The target was a DUF6894 domain-containing protein from an unclassified Methylobacterium, a small domain whose family name marks its function as uncharacterized. The sequence used may be only one domain of the protein.

Target sequence: MSERFYFDLENGVITISDKEGVEAASLEEAMDEARKVISEMAEEIAEAFPGETWLLVVRDEAGSLVARLPIKA

The binder was a nanobody, a single antibody domain that reaches its target mainly through three loops, CDR1, CDR2 and CDR3. Its residues are numbered sequentially along the chain.

Starting binder: QVQLVESGGGLVQAGGSLRLSCAASRSGILIFEMGWYRQAPGKQRELVADINIYGRTKYADSVKGRFTIARDNAKNTAYLQMNSLKPEDTAVYYCNADFIEGGIVSLWGQGTQVTVSS

A model of the two together, with the target as the first chain:
């Protein structure tokens, strides 16, 4: 049985909502994907928004907060 | 002053292929969604393909299996590979990008003509 998770991008002012989400077999799989996404985008975020803190916010299908992860290399 | 630079259109015979490119004129911006829309004479503009910052794609049913969208985040560039082209694919193709600059900004390219002859 799979579950759907949503990865929102936030900087405290702007939220870019993940409308579709990602299907994962488990919470652990979703968290692995979230860490991969962070590692891939950290340099781009730092270049685009120097000195700003951006978060990848993981929510489950019910909308419950799973994690708030800083986007850093 | 971000602009989208489009390229890759032209005239091709049915069954042929074309590759469209769309590049943002400035590096160091966060583009969270890029894609192509097309408009044929007498028709409304329709979504062709779209790719978000996570690499997830969406396609119009009419192009699934024939068109592939990809992005190169380092270059702020998207590519649309169009295979097995049909005369009904004839249209002006417009690149669209959504990015953050103060707030959320949506930008459109000037359009690229694609003509597929039978």
């Amino acid at each position: 049985m799979s579950e759907r998770f949503y990865f929102d991008l936030e900087n405290g002012v702007i939220t870019i909502s993940d409308k579709e989400g990602v299907e994962a077999a488990s919470l652990e799989e979703a968290m692995d994907e979230a860490r991969k996404v962070i590692s891939e985008m950290a340099e781009e975020i730092a270049e685009a928004f120097p000195g700003e803190t951006w978060l990848l916010v993981v929510r489950d299908e019910a909308g419950s907060l799973v994690a708030r992860l800083p986007i850093k290399a | 002053q971000v602009q989208l630079v489009e390229s890759g259109g032209g005239l091709v015979q049915a069954g042929g292929s074309l590759r469209l490119s769309c590049a943002a004129s400035r590096s160091g911006i966060l583009i969270f969604e890029m894609g192509w829309y097309r408009q044929a004479p007498g028709k409304q503009r329709e979504l062709v393909a779209d790719i978000n910052i996570y690499g997830r794609t969406k396609y119009a049913d009419s192009v699934k299996g024939r068109f592939t969208i990809a992005r190169d985040n380092a270059k702020n560039t998207a590519y649309l590979q169009m295979n097995s082209l049909k005369p009904e694919d004839t249209a002006v193709y417009y690149c669209n990008a959504d990015f953050i600059e103060g707030g959320i900004v949506s930008l459109w390219g000037q359009g690229t003509q694609v003509t597929v002859s039978s």

Every structure and every outcome below came from a prediction model; nothing was measured at the bench, and whether any of these designs binds is unknown.

The site on the target combined a helical face (V37, M41, E44, I45, E47, A48), strand residues F7, L9 and V22, and loops carrying I14, I16, D18, E20, G21, F49, P50 and W54. It was therefore a greasy surface with acidic groups around it. In the starting model, binder L30 in CDR1 lay against target E44, I45 and F49, while F32 covered I16. In CDR2, I53 met M41, Y54 hydrogen-bonded to the backbone of F7, and R56 and K58 formed salt bridges with D18 and E20. In CDR3, I100 sat among I14, I16, F49 and W54. This design was the first reference. Each candidate altered the current reference and replaced it only if it was a better predicted binder.

The first candidate carried G28F in CDR1, R56I in CDR2 and G103A in CDR3. Its predicted affinity was far lower. In the reference, G28 only grazed target E47 and A48, G103 only grazed I14, and R56 held D18 by a salt bridge and G21 by a backbone hydrogen bond. The model gave the variant no trustworthy placement, so its new contacts could not be read. Isoleucine cannot replace arginine's charge, which may have contributed, but the three replacements were not separated.

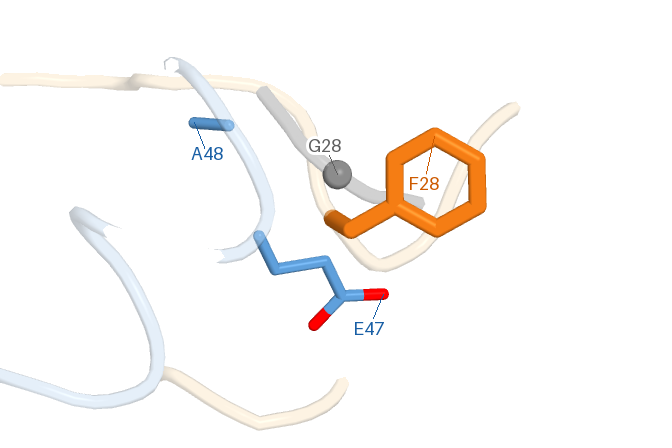
Close-up of G28F, with the old side chain gray, the new one orange and target residues E47 and A48 blue; the variant is laid onto the earlier design's pose. Each close-up shows one of several predicted models, with close polar atoms joined by dashes; the discussion ignores those that don't recur across predictions.

Next came I100L, a single replacement in CDR3. The modelled interface was essentially unchanged, and the reference stood. Both side chains packed against target I14, I16, F49 and W54. Leucine and isoleucine are equally greasy and alike in size, which probably explains the tie.

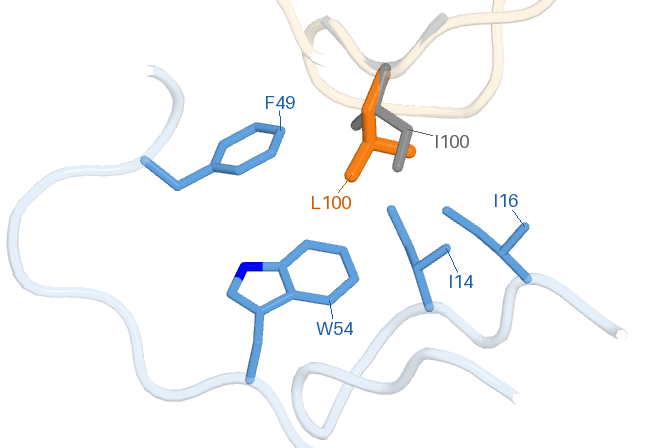
Close-up of I100L, with target residues I14, I16, F49 and W54.

The following candidate joined G28L, Y54F and G103A. It was a poorer predicted binder. Y54 had hydrogen-bonded to the backbone of target F7 and packed against F7, D18, V37, M41 and L56; G28 and G103 had made only slight contact. None of the new side chains could be placed with confidence. Phenylalanine keeps the ring but lacks the hydroxyl needed for that hydrogen bond, a plausible part of the loss, though the other two replacements may have mattered as well.

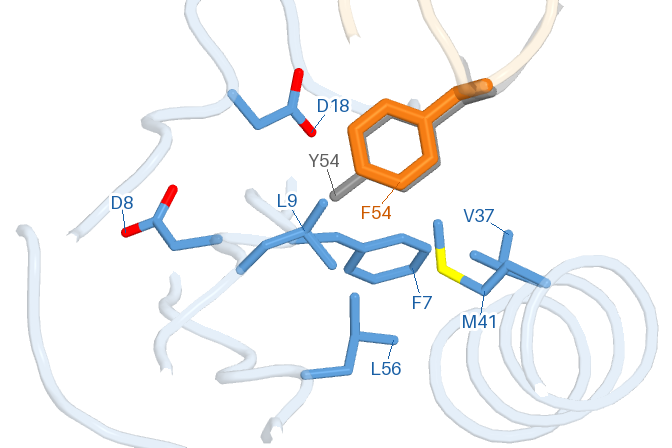
Close-up of Y54F, with target residues F7, D8, L9, D18, V37, M41 and L56.

R56Y was then modelled alone. Predicted affinity was about level with the reference, which was retained. The arginine's salt bridge with target D18 and its hydrogen bond to the G21 backbone disappeared, as did the neighboring salt bridge between binder K58 and target E20. In exchange, Y56 packed against target V22 and E33 and hydrogen-bonded to E33. Tyrosine is both large and polar, so these new contacts may have offset the lost ones.

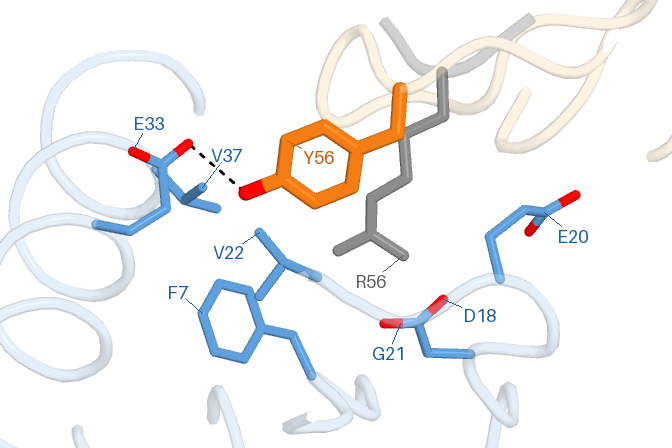
Close-up of R56Y, with target residues F7, D18, E20, G21, V22, E33 and V37.

Another triple replacement combined G28Y, R56I and G103N. The modelled interface deteriorated greatly. As before, the reference had only marginal contacts at G28 and G103, against the salt bridge and hydrogen bond of R56. The model again found no dependable position for the new side chains. The loss of arginine's charge beside D18 is a reasonable suspect, but the grouping leaves the cause open.

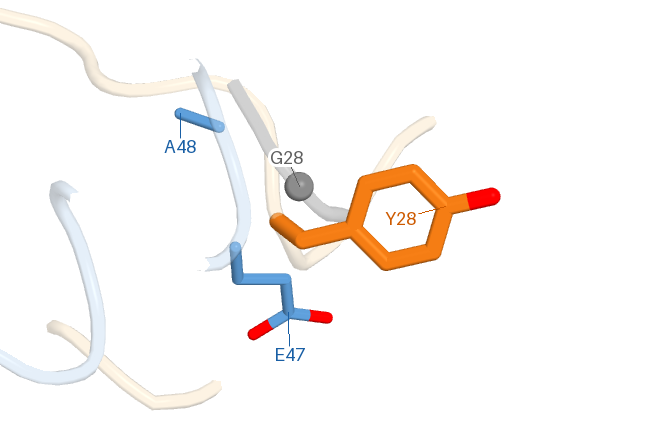
Close-up of G28Y, with target residues E47 and A48; the variant is laid onto the earlier design's pose.

Y54D changed the center of CDR2 by itself. This was a far poorer predicted binder. The tyrosine had packed against target F7, D18, V37, M41 and L56 and hydrogen-bonded to the F7 backbone, whereas D54 had no reliable placement. Aspartate is small and negatively charged, and so a likely mismatch for a mostly greasy pocket that also holds the acidic D18.

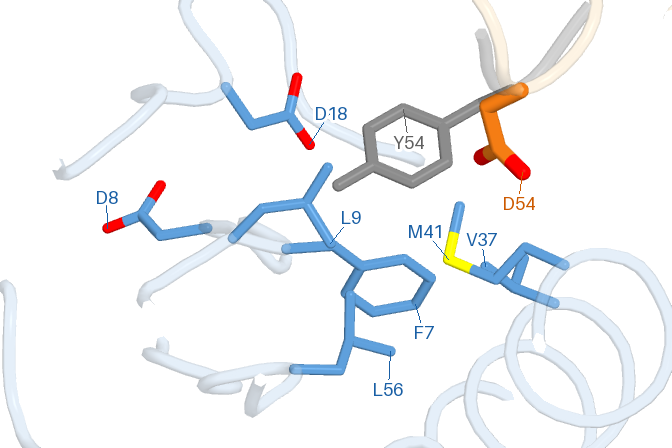
Close-up of Y54D, with target residues F7, D8, L9, D18, V37, M41 and L56; the variant is laid onto the earlier design's pose.

Two CDR1 replacements came together next, G28R and F32Y. The candidate was a far better predicted binder and became the new reference. Y32 still covered target I16 and now reached L9 too, while R28 did no more than graze E47 and A48, as the glycine had. Elsewhere, binder I104 gained contact with I16, and I100 gave up I14. Tyrosine's ring can pack as phenylalanine's does, which fits the retained contact, but the gain could not be assigned to either replacement.

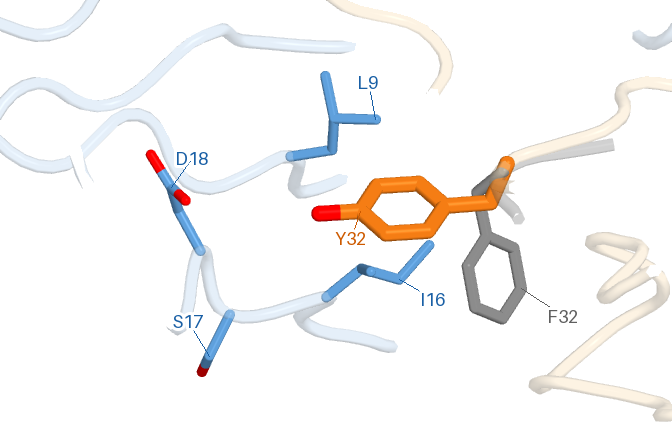
Close-up of F32Y, with target residues L9, I16, S17 and D18.

On this new reference, I53R was joined by I104M and V105E. Predicted affinity was lower. R53 kept the contact with target M41 and added a salt bridge with E44; M104 stayed on I16, and position 105 had no steady target contact before or after. Other contacts were lost, however: L30 with I45, and Y54 with M41 and L56. The new charge pairing apparently did not make up for that greasy packing.

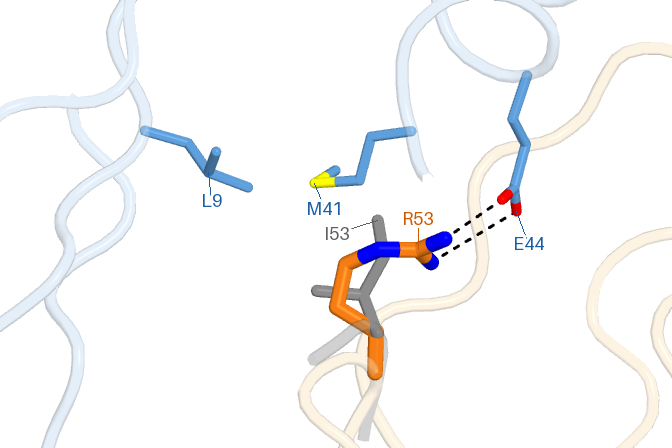
Close-up of I53R, with target residues L9, M41 and E44.

I53R appeared again, this time with I100V. The modelled interface was far worse than the reference. R53 made the same contacts with target M41 and E44, and V100 kept I16, F49 and W54. Yet the binder's pose shifted, and L30 lost I45, Y32 lost L9 and Y54 lost M41. The damage showed mainly around the replaced residues rather than at them, and the pair did not reveal which one drove it.

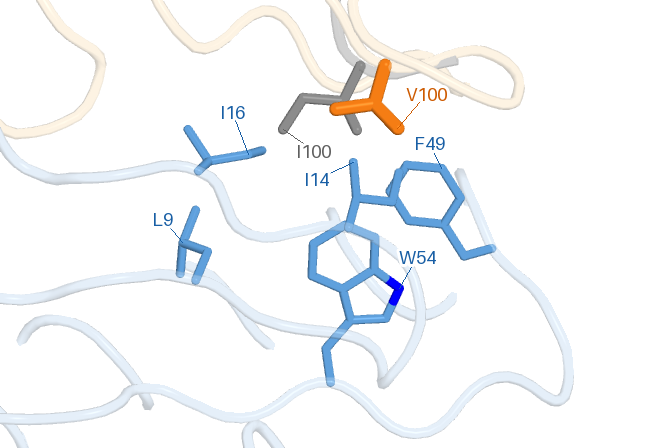
Close-up of I100V, with target residues L9, I14, I16, F49 and W54.

I53R was then modelled without companions. It made a poorer predicted binder, so this replacement was enough on its own to cause a loss. Once more R53 touched target M41 and paired with E44. L30 gained M41 while Y54 lost it. An arginine opposite a glutamate looks favorable on paper, and the listed contacts do not fully explain the decline.

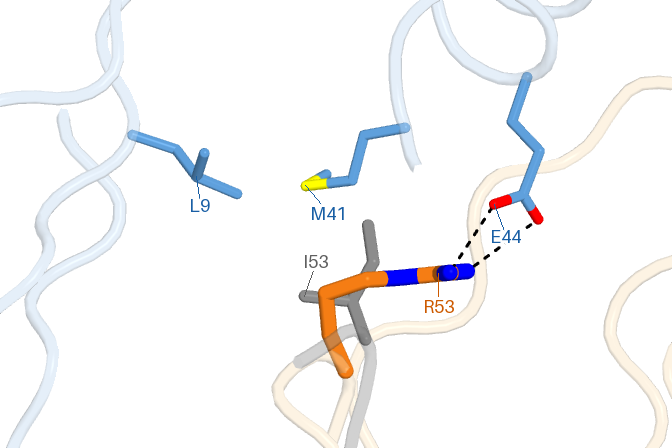
Close-up of I53R, with target residues L9, M41 and E44.

Y54L returned to the middle of CDR2. Predicted affinity fell a long way. The tyrosine's hydrogen bond to the target F7 backbone vanished along with its packing on F7, V37, M41 and L56; L54 was left against D18, and I104 also came away from I16. Leucine is greasy but has neither ring nor hydroxyl, so greasiness alone seemed insufficient here.

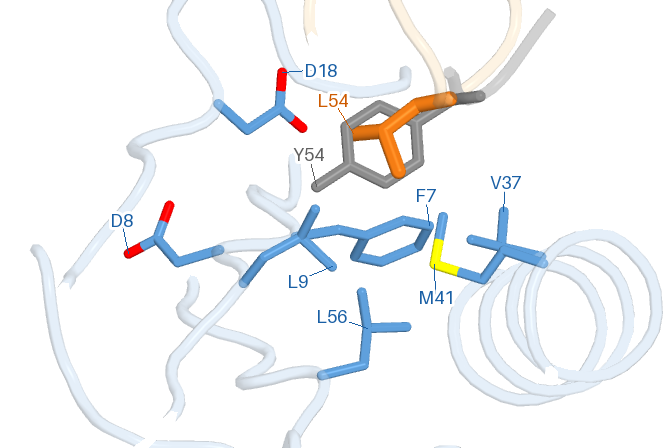
Close-up of Y54L, with target residues F7, D8, L9, D18, V37, M41 and L56.

L30R put a charge at the CDR1 position facing the helix. The result was a far poorer predicted binder. L30 had packed against target E44, I45 and F49, but the arginine had no confident placement. The nearby acid E44 did not rescue it; a charged side chain probably suits the greasy I45 and F49 badly.

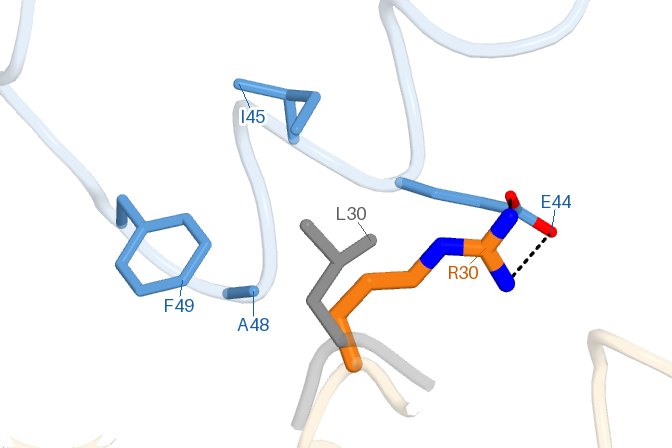
Close-up of L30R, with target residues E44, I45, A48 and F49.

T57I altered a CDR2 residue beside the interface. The modelled interface improved, and the candidate became the reference. Neither threonine nor isoleucine had a steady contact with the target, and the only listed change was that Y54 lost L56. The contacts therefore do not account for the gain.

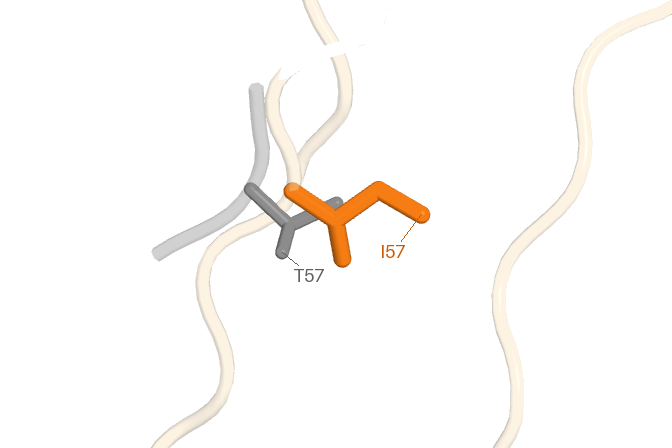
Close-up of T57I, where no target residue is close enough to be drawn.

R56S and G102N were combined next. Predicted affinity was much lower. In the reference, R56 bridged to target D18 and packed on G21, while G102 only brushed I14. Neither new side chain could be positioned reliably. Serine is short and uncharged, so it cannot supply arginine's salt bridge, though G102N may have shared in the loss.

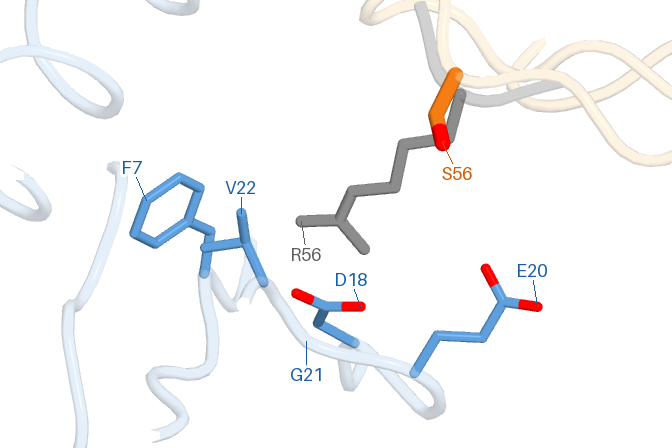
Close-up of R56S, with target residues F7, D18, E20, G21 and V22; the variant is laid onto the earlier design's pose.

Three replacements followed together: R28G, I31V and Y54A. The candidate was a far poorer predicted binder. R28 had hydrogen-bonded to the backbone of target E47, I31 had lightly touched E44, and Y54 had held F7, D18 and M41. No trustworthy pose emerged for the variant. Alanine removes the whole aromatic ring, probably a serious loss, but the three effects were not isolated.

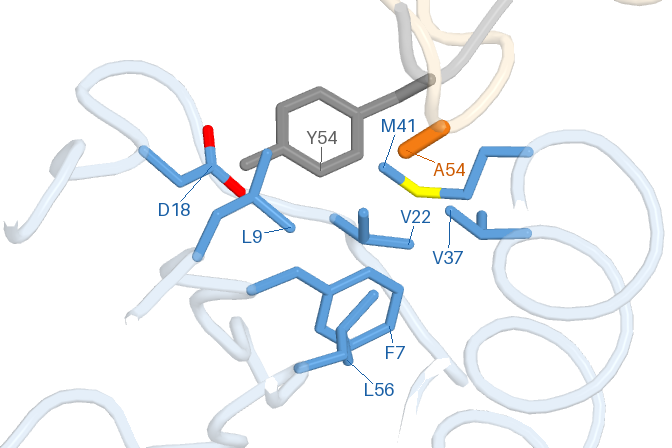
Close-up of Y54A, with target residues F7, L9, D18, V22, V37, M41 and L56.

R56G was tested alone. The modelled interface deteriorated severely. G56 merely skimmed target G21 and V22, the salt bridge with D18 was gone, and the pose shifted. L30 lost F49, Y54 lost M41 and K58 lost its bridge to E20. New salt bridges, binder R28 with target E47 and binder E33 with target K19, did not compensate, and binder E33 also came near the like-charged E20. With no side chain, glycine could not anchor this spot.

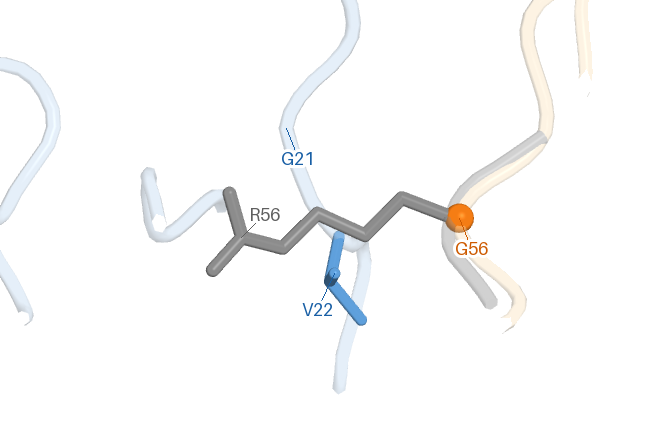
Close-up of R56G, with target residues G21 and V22; the old binder is laid onto the new pose.

Y54W, I100V and I104L were introduced as a set. This was a better predicted binder and became the reference. W54 kept the hydrogen bond to the target F7 backbone and packed on F7, L9, I16, S17 and D18, giving up M41. V100 held I16 and F49 but lost W54 of the target, L104 moved from I16 to I14, L30 gained A48, and Y32 lost L9. Tryptophan's larger aromatic surface may have helped, but no single replacement can be credited.

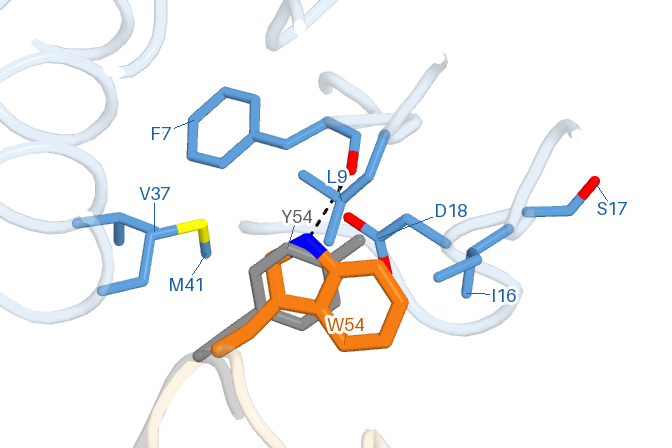
Close-up of Y54W, with target residues F7, L9, I16, S17, D18, V37 and M41.

G102D changed the tip region of CDR3. Predicted affinity was about the same, and the reference stayed. Glycine and aspartate alike only grazed target I14, so the small effect fits a position with little part in the interface.

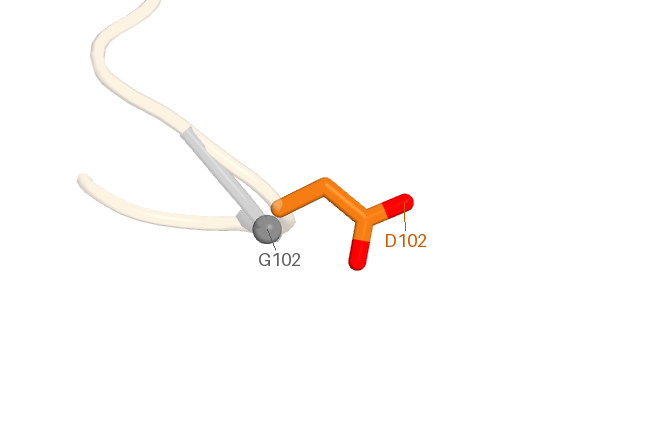
Close-up of G102D, where no target residue is close enough to be drawn.

The last candidate paired I31V with Y32G. It was a far poorer predicted binder. I31 had only lightly touched target E44, but Y32 had covered I16; the variant had no dependable pose. Glycine removes the ring altogether, a likely contributor, although I31V was not tested separately.

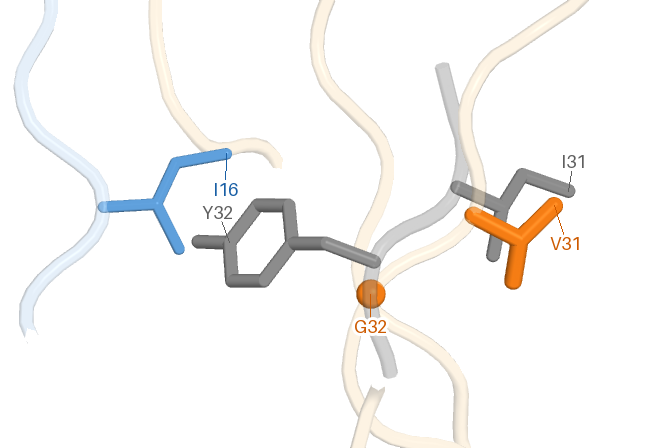
Close-up of Y32G and I31V, with target residue I16.

The reference left standing was therefore the overall best, the design carrying G28R, F32Y, Y54W, T57I, I100V and I104L. It was a far better predicted binder than the starting nanobody.

Final binder: QVQLVESGGGLVQAGGSLRLSCAASRSRILIYEMGWYRQAPGKQRELVADINIWGRIKYADSVKGRFTIARDNAKNTAYLQMNSLKPEDTAVYYCNADFVEGGLVSLWGQGTQVTVSS

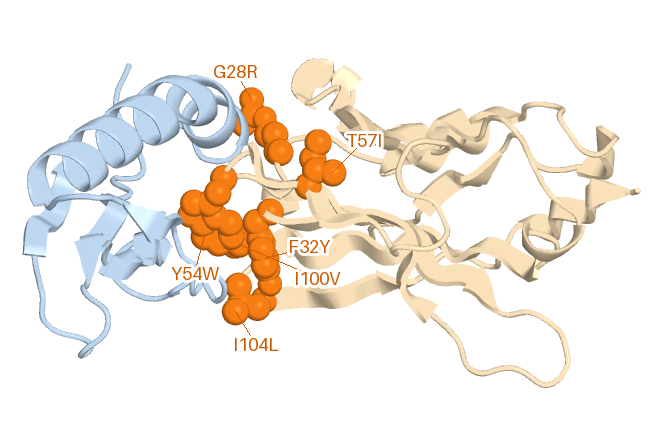
The whole final complex, with the target pale blue, the binder pale orange and the side chains that differ from the start shown as orange spheres.

Taken together, the predictions favored a binder that covers the greasy center and answers the acids at the edge. Position 54 wanted a large aromatic side chain able to hydrogen-bond to the backbone of target F7: tyrosine served, tryptophan appeared in an improved set, and aspartate and leucine each failed alone. Position 30 favored a greasy leucine against I45, A48 and F49, not a charge. Position 32 appeared to want an aromatic ring over I16, with tyrosine present in the largest gain, though always alongside another replacement.

Position 56 favored a long or large side chain with polar character. Arginine paired with D18, tyrosine roughly matched it through other contacts, and glycine was strongly disfavored; isoleucine and serine fared badly only in combinations. Position 53 favored isoleucine on M41, since arginine lowered the prediction even while bridging to E44. In the final model, that acid was met instead by framework residues R71 and N73. Position 100 wanted a modest greasy side chain: leucine equaled isoleucine, while valine appeared in both a poor and an improved combination. Isoleucine at 57 helped for reasons the contacts do not show. What the predictions most advised against was shrinking the side chains at 54 and 56, or gaining one salt bridge at the expense of greasy packing.